Student: A glutamate on a helix of our target, a P-II family nitrogen regulator, lies against arginine, methionine and phenylalanine from an antibody Fv.

The target sequence is: MKKIEAIIRPEKFDLVKDALEELGHAGMSVMEIKGHGNQKGISEVWRGKRYKVDMMPKIKLEVVVSDEECDKVVKTIISEAQTGSIGDGKIFVSELSNVYRIRTAEEGKSAI

The starting Fv is: VH: QVQLQESGPGLVKPSQTLSLTCSFSGFSFSTSSMGVGWIRQPSGKGLEWLAYIDKNDGKYYNPSLKSRLTISKDTSKNQVSLKITSVTAADTAVYFCARAFAYYFNYWGQGTLVTVSS VL: DIQMTQSTSSLSASVGDRVTITCRASQRLNLFLAWYQQKPGKAVKLLIYYASYLQSGVPSRFSGSGSGTDYTLTISSLQQEDFATYFCQQLWSLPLTFGQGTKLEIK

Predicted starting complex, target first:
């Protein structure tokens, strides 16, 4: 079992979400975050002086998938989220030892 | 079931604007993440991607033709249009529209032949 | 731009043969590749996406493999309806690009 954490541009979220739902992965968690990577921040003027804002809005989504589905889901996120420009984001994939459904106490693949 | 159909002028004179319409059913921009793309094929030759448009009106063009291409959509009519300005004989091809998912085209129309000739 | 090369433009085979069609990219694709089937007078059909995933409704005799720059489409036992032109497409970056096609003909 894999956990996929994708940090993407906010304007790409609807495309990514709808694509994952079409693949059968409707269960996801979404967070609004601020990120700083190789992307330069924007400049703002305050009291006549220029300042850099180094943190940019991003969406973090999390989805848990089977090992068999992981590659397909990662590739789909990449294709739907990319622009080709710095700041497109990152995907982190981690191994999960177990998953539990709180409602039923089901565990493992049946709890995904 | 997903269906796409192209419509176009058949014959266009050089220097004119080629206008194509893709009408589709079985999906819509309001209910799916899908985009619609345009691909062309000159007689006896390979496929060339031209453009696609996503549900959020994101527009993506082949840079080799970008200055001549305009893609647009009418979500309420389930239609996507492509215009190619200043056509030449090199623009003679079969033109396909296709449903796009994550850069691949999972459903295609039958294609429509456009001939650029005096 | 990523150039896609199908070095064989035409291939002759018989029903029942195992057929392999190859595609090479000008840079690594990380399995971002699709295969299409084209027959005259019919809509183009998606066969394989992400190098090895079979599109729904495509017979299991079709398979895809490869890595890096080199990819293959295999038909394990050729059927009469499989005589067509086959195209690869890279899915890695814009602009989207296709191979020139391989026409599979009856021997």
């Amino acid at each position: 079992m894999k956990k996929i954490e994708a940090i993407i541009r906010p304007e790409k979220f609807d495309l990514v979400k709808d694509a994952l739902e079409e693949l059968g992965h409707a269960g996801m968690s979404v967070m609004e975050i601020k990120g700083h990577g190789n992307q330069k921040g924007i400049s703002e003027v305050w009291r006549g002086k220029r300042y850099k804002v180094d943190m940019m809005p991003k969406i973090k989504l999390e989805v848990v998938v089977s090992d068999e589905e992981c590659d397909k889901v990662v590739k789909t996120i990449i294709s739907e989220a990319q622009t080709g420009s710095i700041g497109d984001g990152k995907i982190f994939v981690s191994e999960l030892s177990n998953v539990y459904r709180i409602r039923t106490a089901e565990e493992g693949k049946s709890a995904i | 079931q997903v269906q796409l159909q192209e419509s176009g002028p058949g014959l266009v004179k050089p220097s004119q604007t080629l206008s194509l319409t893709c009408s589709f059913s079985g999906f819509s921009f309001s209910t799916s993440s899908m985009g619609v793309g345009w691909i062309r094929q000159p007689s006896g030759k390979g496929l060339e991607w031209l453009a696609y448009i996503d549900k959020n009106d994101g527009k993506y063009y082949n840079p080799s033709l970008k200055s001549r291409l305009t893609i647009s959509k009418d979500t309420s009519k389930n239609q996507v249009s492509l215009k190619i300005t200043s056509v030449t004989a090199a623009d003679t091809a079969v033109y396909f529209c296709a449903r796009a998912f994550a850069y691949y085209f999972n459903y295609w129309g039958q294609g429509t032949l456009v001939t650029v000739s005096s | 731009d990523i150039q896609m090369t199908q070095s064989t433009s035409s291939l002759s085979a018989s029903v029942g043969d195992r057929v392999t069609i190859t595609c090479r990219a000008s840079q690594r694709l990380n399995l971002f590749l699709a295969w299409y089937q084209q027959k005259p007078g019919k809509a183009v059909k998606l066969l394989i996406y992400y190098a090895s995933y079979l599109q729904s409704g495509v017979p299991s005799r079709f398979s895809g493999s490869g890595s890096g720059t080199d990819y293959t489409l295999t038909i394990s036992s050729l059927q009469q309806e499989d005589f067509a032109t086959y195209f690869c497409q890279q899915l890695w970056s814009l602009p989207l690009t296709f191979g020139q096609g391989t026409k599979l003909e009856i021997k």

How should I read the comparisons?

Tutor: Every structure and outcome here is a computed prediction, with no assay behind it. That glutamate is Glu22. Antibody residues are marked heavy or light and numbered sequentially along each chain; unmarked residues are the target's. Each mutant is built on the incumbent, the best design so far, and judged against it.

Student: Would you expect heavy p.Phe101Gln to help the antibody engage?

Tutor: No, it should hinder engagement severely. This CDR-H3 phenylalanine rests against Ala19, Glu22, Leu23 and Thr76, and glutamine yields no reliable pose. A polar amide probably cannot replace a ring on that partly hydrophobic patch.

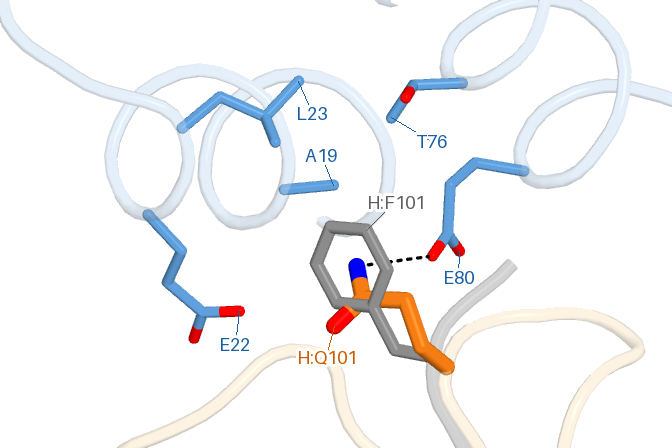
Heavy p.Phe101Gln, old side chain gray and new orange, with target Ala19, Glu22, Leu23, Thr76 and Glu80 in blue. Throughout, dashed lines are the polar contacts of just the one model drawn; a bond that most other predictions lack is treated as absent in the text.

Student: Could heavy p.Arg99Tyr boost affinity?

Tutor: No, predicted binding drops sharply. The CDR-H3 arginine forms a salt bridge with Glu22, which neutral tyrosine cannot do. The mutant's placement is uncertain.

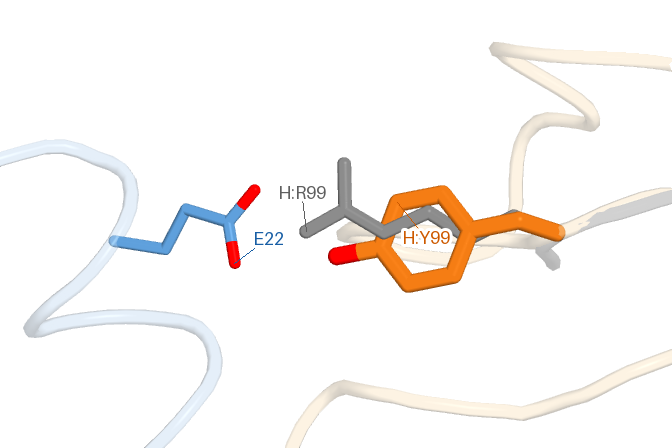
Heavy p.Arg99Tyr overlaid on the earlier pose, with target Glu22.

Student: True or false: heavy p.Tyr60Glu would cost some binding.

Tutor: True, a large loss is predicted. The CDR-H2 tyrosine hydrogen-bonds to Lys12. Glutamate might seem a natural partner for lysine, but no dependable pose emerges, perhaps because it lacks tyrosine's reach and shape.

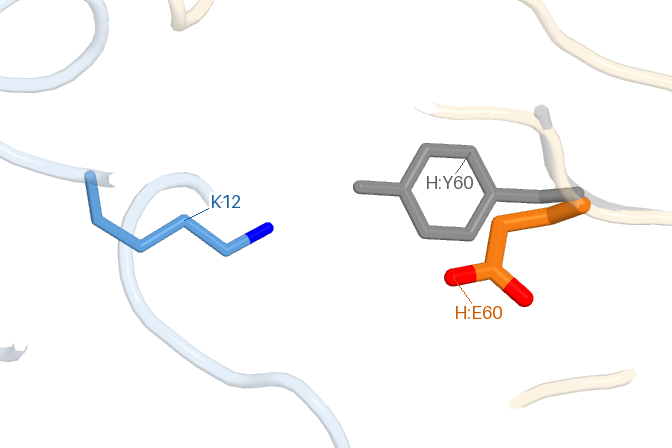
Heavy p.Tyr60Glu overlaid on the earlier pose, with target Lys12.

Student: If we swap in heavy p.Ser32Thr and light p.Phe32Leu, does the antibody hold on differently?

Tutor: Yes, its predicted hold weakens. Heavy Ser32 in CDR-H1 only grazes Asp18 and Glu22, while light Phe32 in CDR-L1 lies against Lys75 and Ile78. Losing the ring may matter, but the pose is uncertain and neither mutation is isolated.

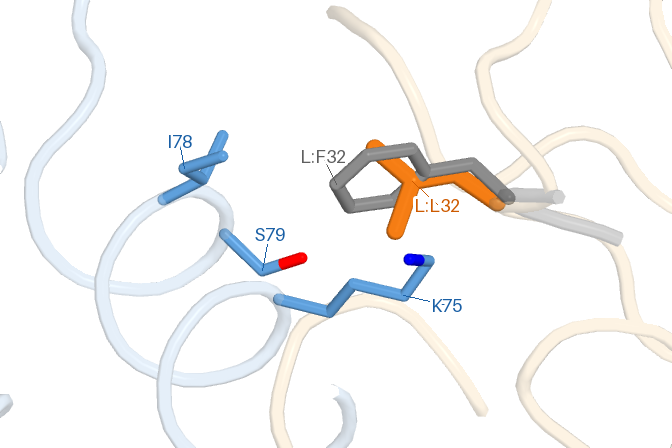
Light p.Phe32Leu with target Lys75, Ile78 and Ser79.

Student: Would you expect heavy p.Ser33Gln with light p.Phe32Trp to help?

Tutor: No, they should hinder binding greatly. Heavy Ser33 nestles against Asp18 and Ala19, hydrogen-bonding to the latter's backbone. Both replacements are bulkier, so crowding is plausible there or by Lys75 and Ile78, though no trustworthy pose shows it.

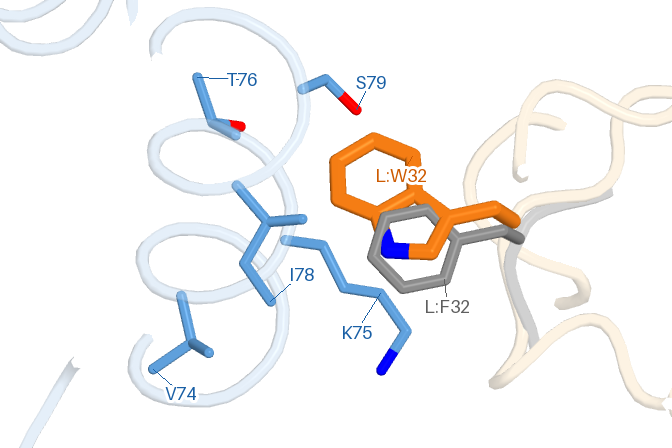
Light p.Phe32Trp overlaid on the earlier pose, with target Val74, Lys75, Thr76, Ile78 and Ser79.

Student: Could heavy p.Phe101Ile with light p.Asn30Leu strengthen binding?

Tutor: No, computed binding falls steeply, with no settled pose. Light Asn30 merely brushes Lys75. I suspect branched isoleucine fits poorly where the flat ring spans Ala19 and Thr76, but either mutation could contribute.

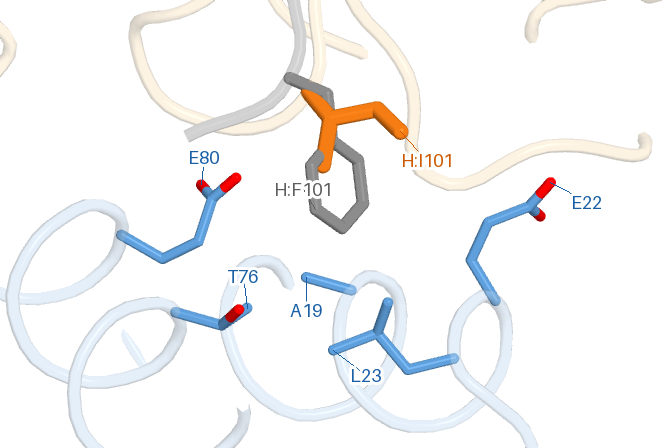
Heavy p.Phe101Ile with target Ala19, Glu22, Leu23, Thr76 and Glu80.

Student: True or false: heavy p.Tyr60Trp would sacrifice binding.

Tutor: True, the modelled loss is large and the placement unclear. Tryptophan is aromatic but bigger, and lacks the hydroxyl to bond with Lys12. Taken with glutamate, this suggests tyrosine's particular shape matters.

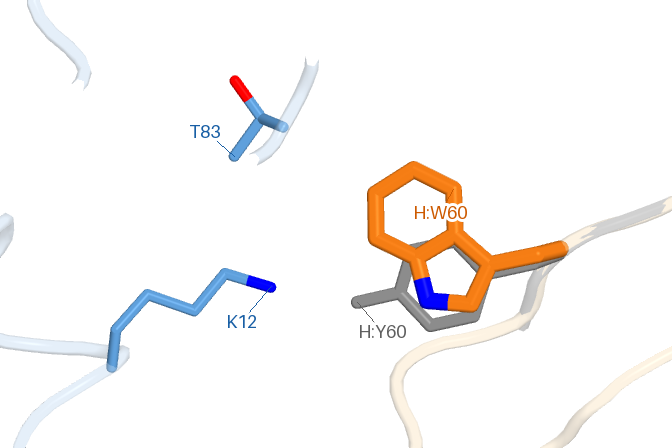
Heavy p.Tyr60Trp overlaid on the earlier pose, with target Lys12 and Thr83.

Student: With light p.Tyr50Glu, does the hold change?

Tutor: Yes, it is predicted to loosen drastically. This CDR-L2 tyrosine lies along Lys72 and Lys75 and hydrogen-bonds to Thr76; glutamate gives no reliable pose. Lysines have long hydrocarbon stems, which may suit a ring better than a carboxylate.

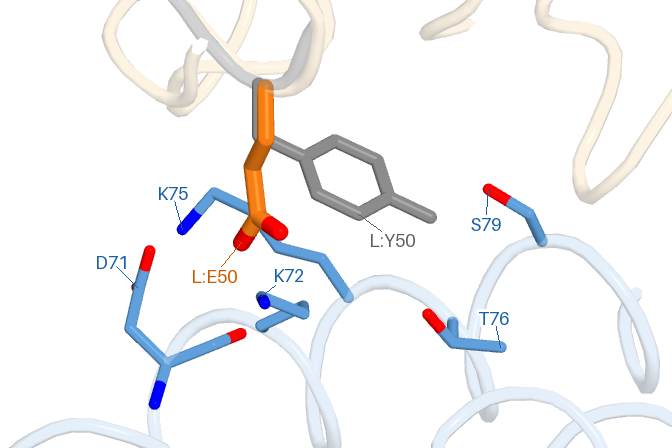
Light p.Tyr50Glu overlaid on the earlier pose, with target Asp71, Lys72, Lys75, Thr76 and Ser79.

Student: Should heavy p.Ser32Tyr with light p.Asn30Tyr aid engagement?

Tutor: No, expected engagement is far poorer. The heavy serine skims Asp18 and Glu22, and the light asparagine skims Lys75. These margins may lack room for rings, but without a firm pose the contacts cannot explain it.

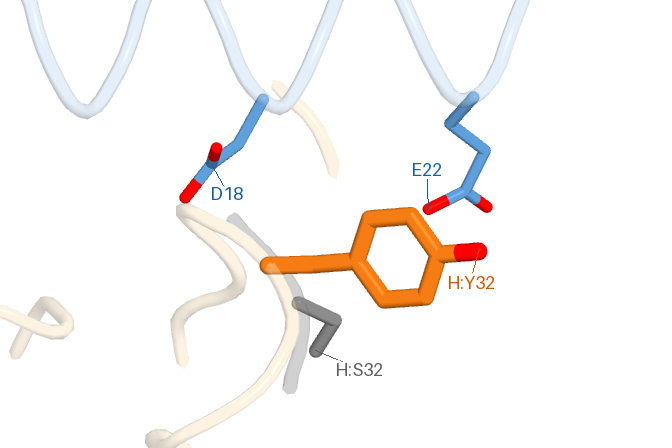
Heavy p.Ser32Tyr overlaid on the earlier pose, with target Asp18 and Glu22.

Student: Could light p.Phe32Trp alone raise affinity?

Tutor: No, predicted affinity is much lower even without the heavy mutation, and the pose is again unresolved. The surface formed by Lys75 and Ile78 seems to fit phenylalanine better than the larger indole.

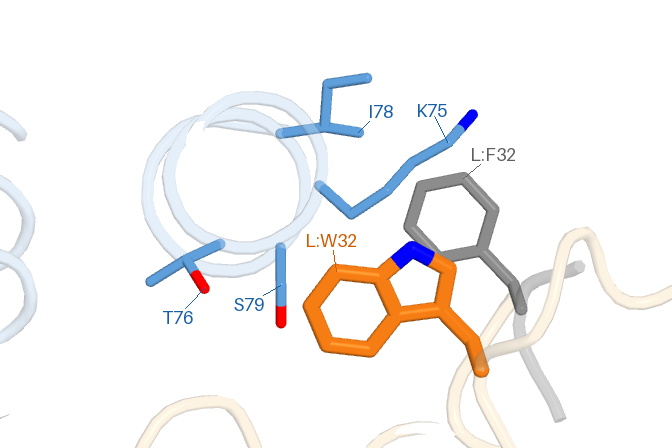
Light p.Phe32Trp with target Lys75, Thr76, Ile78 and Ser79.

Student: True or false: heavy p.Tyr103Asn would cost binding.

Tutor: False; it gains predicted binding and becomes the incumbent. The CDR-H3 tyrosine presses against Gln82 and hydrogen-bonds to it, whereas asparagine hardly reaches Ser79 and Gln82. Reduced contact does not explain a gain; possibly the smaller residue lets the loop sit more comfortably.

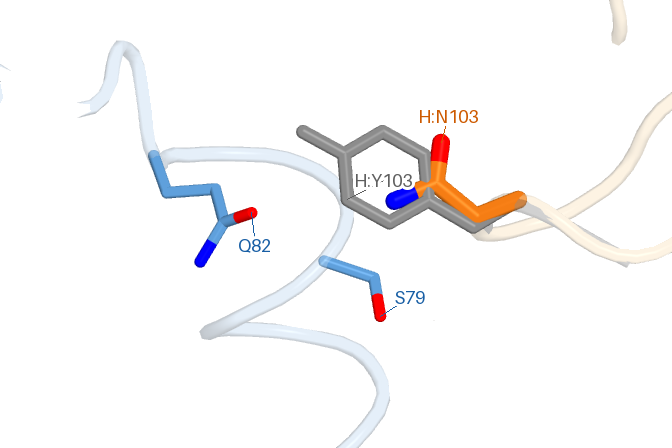
Heavy p.Tyr103Asn with target Ser79 and Gln82.

Student: If we add light p.Tyr50Asn and light p.Ser93Arg, is the grip different?

Tutor: Yes, the modelled grip is weaker. Light Asn50 still meets Lys75 but gives up Lys72 and the hydrogen bonds to Thr76's side chain and backbone. Light Arg93 in CDR-L3 hydrogen-bonds to Gln82, which serine only grazes. Elsewhere, light Tyr53 picks up Asp71 and heavy Tyr60 loses its Lys12 bond. The losses apparently outweigh the gains.

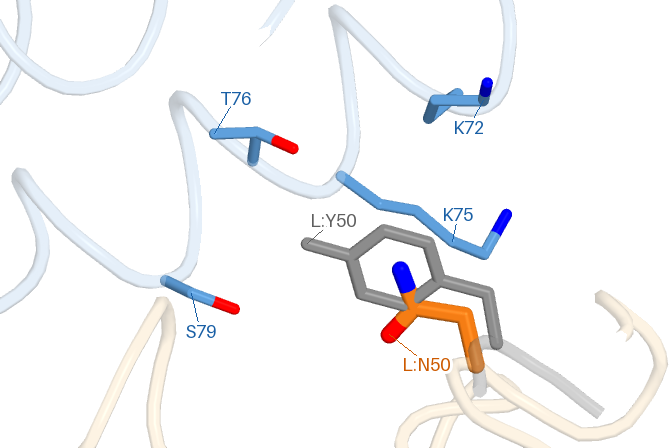
Light p.Tyr50Asn with target Lys72, Lys75, Thr76 and Ser79.

Student: Would you expect heavy p.Lys55Asn with light p.Asn30Asp to help?

Tutor: No, they should hurt badly, and the pose becomes unreliable. Heavy Lys55 in CDR-H2 leans on Leu15 and forms a salt bridge with Asp18. Removing that charge is a plausible cause, though the light mutation near Lys75 may share the blame.

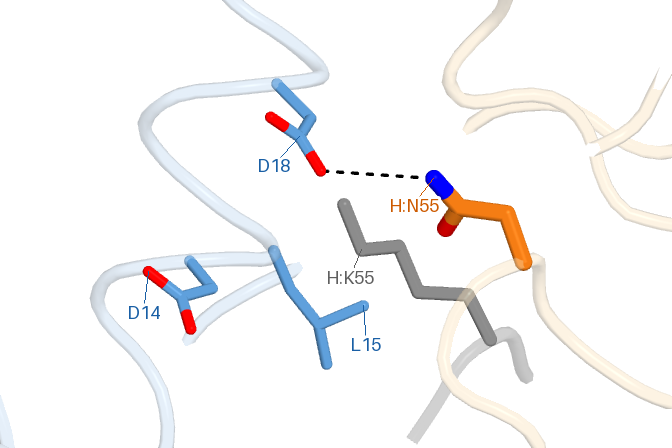
Heavy p.Lys55Asn with target Asp14, Leu15 and Asp18.

Student: Could heavy p.Ala100Arg boost affinity?

Tutor: Yes, predicted binding improves, making this the incumbent. Alanine has no consistent target contact, while arginine reaches from CDR-H3 to form a salt bridge with Glu80, the likely source of the gain. The backbone of heavy Ser33 also gains a hydrogen bond to Asp18, although heavy Lys55 slips off Leu15 and heavy Tyr60 loses its Lys12 bond.

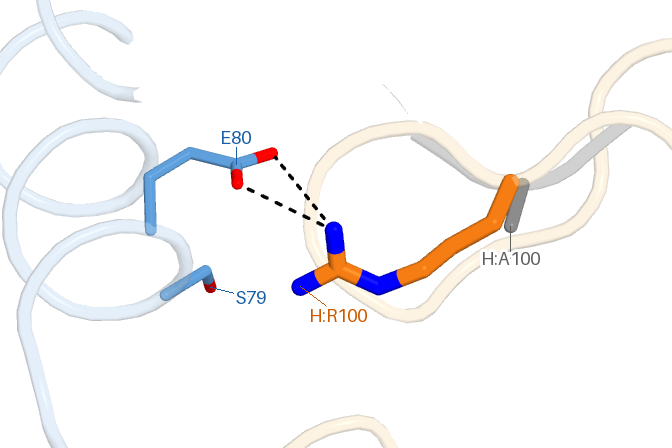
Heavy p.Ala100Arg with target Ser79 and Glu80.

Student: True or false: light p.Tyr49Gln would give up some binding.

Tutor: True, computed binding declines. Either side chain at this framework position contacts Lys72, but with glutamine, neighbouring light Tyr50 loses its hydrogen bond to the Thr76 backbone. The ring may help position its neighbour.

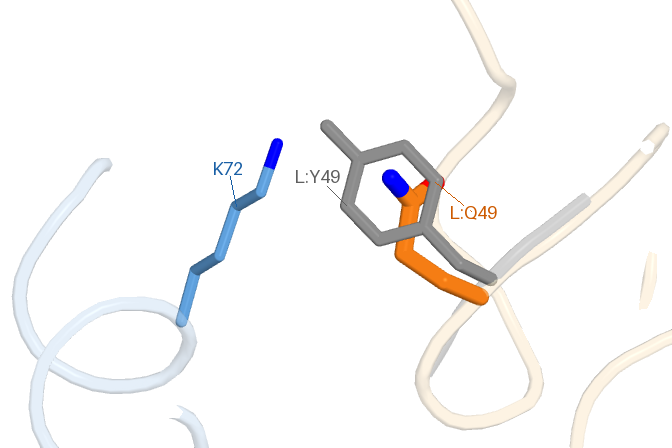
Light p.Tyr49Gln with target Lys72.

Student: If we swap in heavy p.Ser33Gly and light p.Leu31Gly, does the hold change?

Tutor: Yes, it is predicted to hold better, and both mutations join the incumbent. Heavy Ser33 by now touches Leu15 and Asp18 and hydrogen-bonds to the latter; glycine makes no lasting contact. Light position 31 just brushes Lys75 either way. Glycine may relax the loops, but the contacts offer no explanation, and neither mutation can take sole credit.

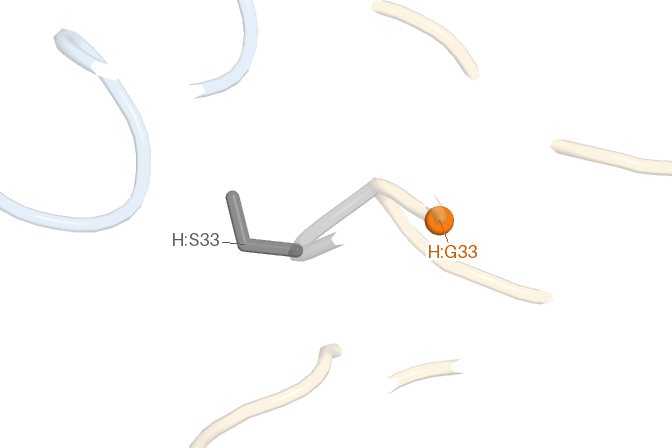
Heavy p.Ser33Gly, with the old antibody overlaid on the new pose and no target residue near enough to draw.

Student: Would you expect light p.Trp92Leu to help engagement?

Tutor: No, modelled engagement is about the same, so the incumbent stays. The CDR-L3 tryptophan only skims Ile78 and Gln82, and leucine skims Gln82, so there is probably little to lose.

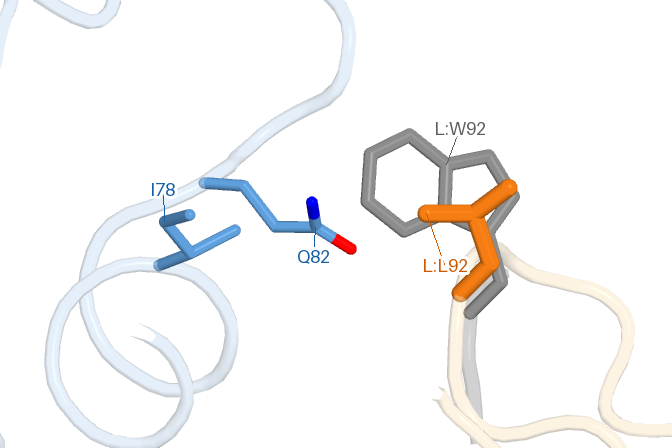
Light p.Trp92Leu with target Ile78 and Gln82.

Student: Could heavy p.Arg99Met increase affinity?

Tutor: No, it is expected to reduce binding. The Glu22 salt bridge disappears and methionine finds no stable partner, while heavy Met34 shifts from Asp18 and Ala19 to Glu22. Both neutral replacements fare worse, suggesting that the charge matters.

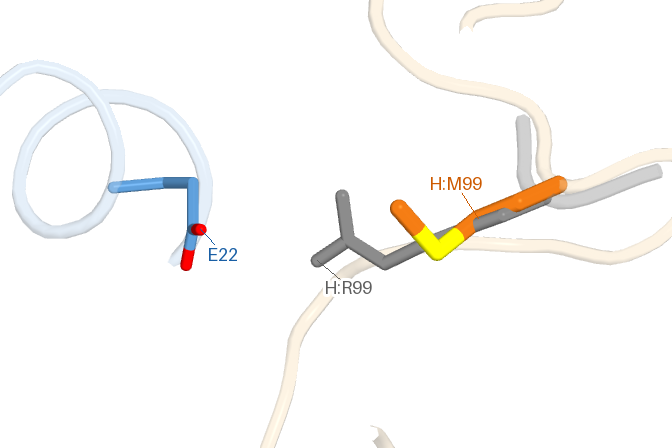
Heavy p.Arg99Met with target Glu22.

Student: Which design ranks highest overall?

Tutor: The incumbent carrying heavy p.Ser33Gly, p.Ala100Arg and p.Tyr103Asn with light p.Leu31Gly. Its predicted binding is far better than the start's, and its interface is modelled with confidence.

Its sequence is: VH: QVQLQESGPGLVKPSQTLSLTCSFSGFSFSTSGMGVGWIRQPSGKGLEWLAYIDKNDGKYYNPSLKSRLTISKDTSKNQVSLKITSVTAADTAVYFCARRFANYFNYWGQGTLVTVSS VL: DIQMTQSTSSLSASVGDRVTITCRASQRLNGFLAWYQQKPGKAVKLLIYYASYLQSGVPSRFSGSGSGTDYTLTISSLQQEDFATYFCQQLWSLPLTFGQGTKLEIK

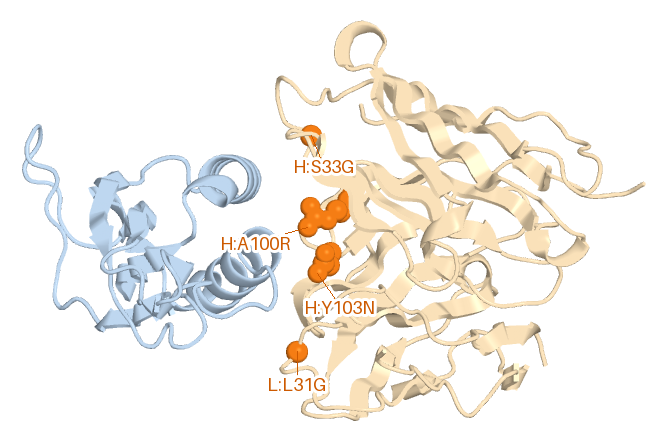
The whole final complex, target pale blue and antibody pale orange, with side chains that differ from the start as orange spheres.

Student: What does this target want from a binder?

Tutor: The predictions favor aromatic rings against its helices: heavy Phe101 on Ala19, Glu22, Leu23 and Thr76, light Phe32 on Lys75 and Ile78, and light Tyr49, Tyr50 and Tyr53 around Lys72, hydrogen-bonding to Lys72, Thr76 and Asp71 respectively. They also favor long, positive side chains facing its acids, pairing heavy Lys55 with Asp18, heavy Arg99 with Glu22 and heavy Arg100 with Glu80. Heavy Met34 and heavy Asp54 add packing, and the backbone of heavy Ala102 bonds to Glu80.

Smaller residues are preferred at heavy 103 and, as a pair, at heavy 33 and light 31. The predictions argue against neutralizing the salt bridges, trading the central rings for polar side chains, or enlarging light Phe32. They also warn against replacing a tyrosine with glutamate merely because a target lysine is nearby.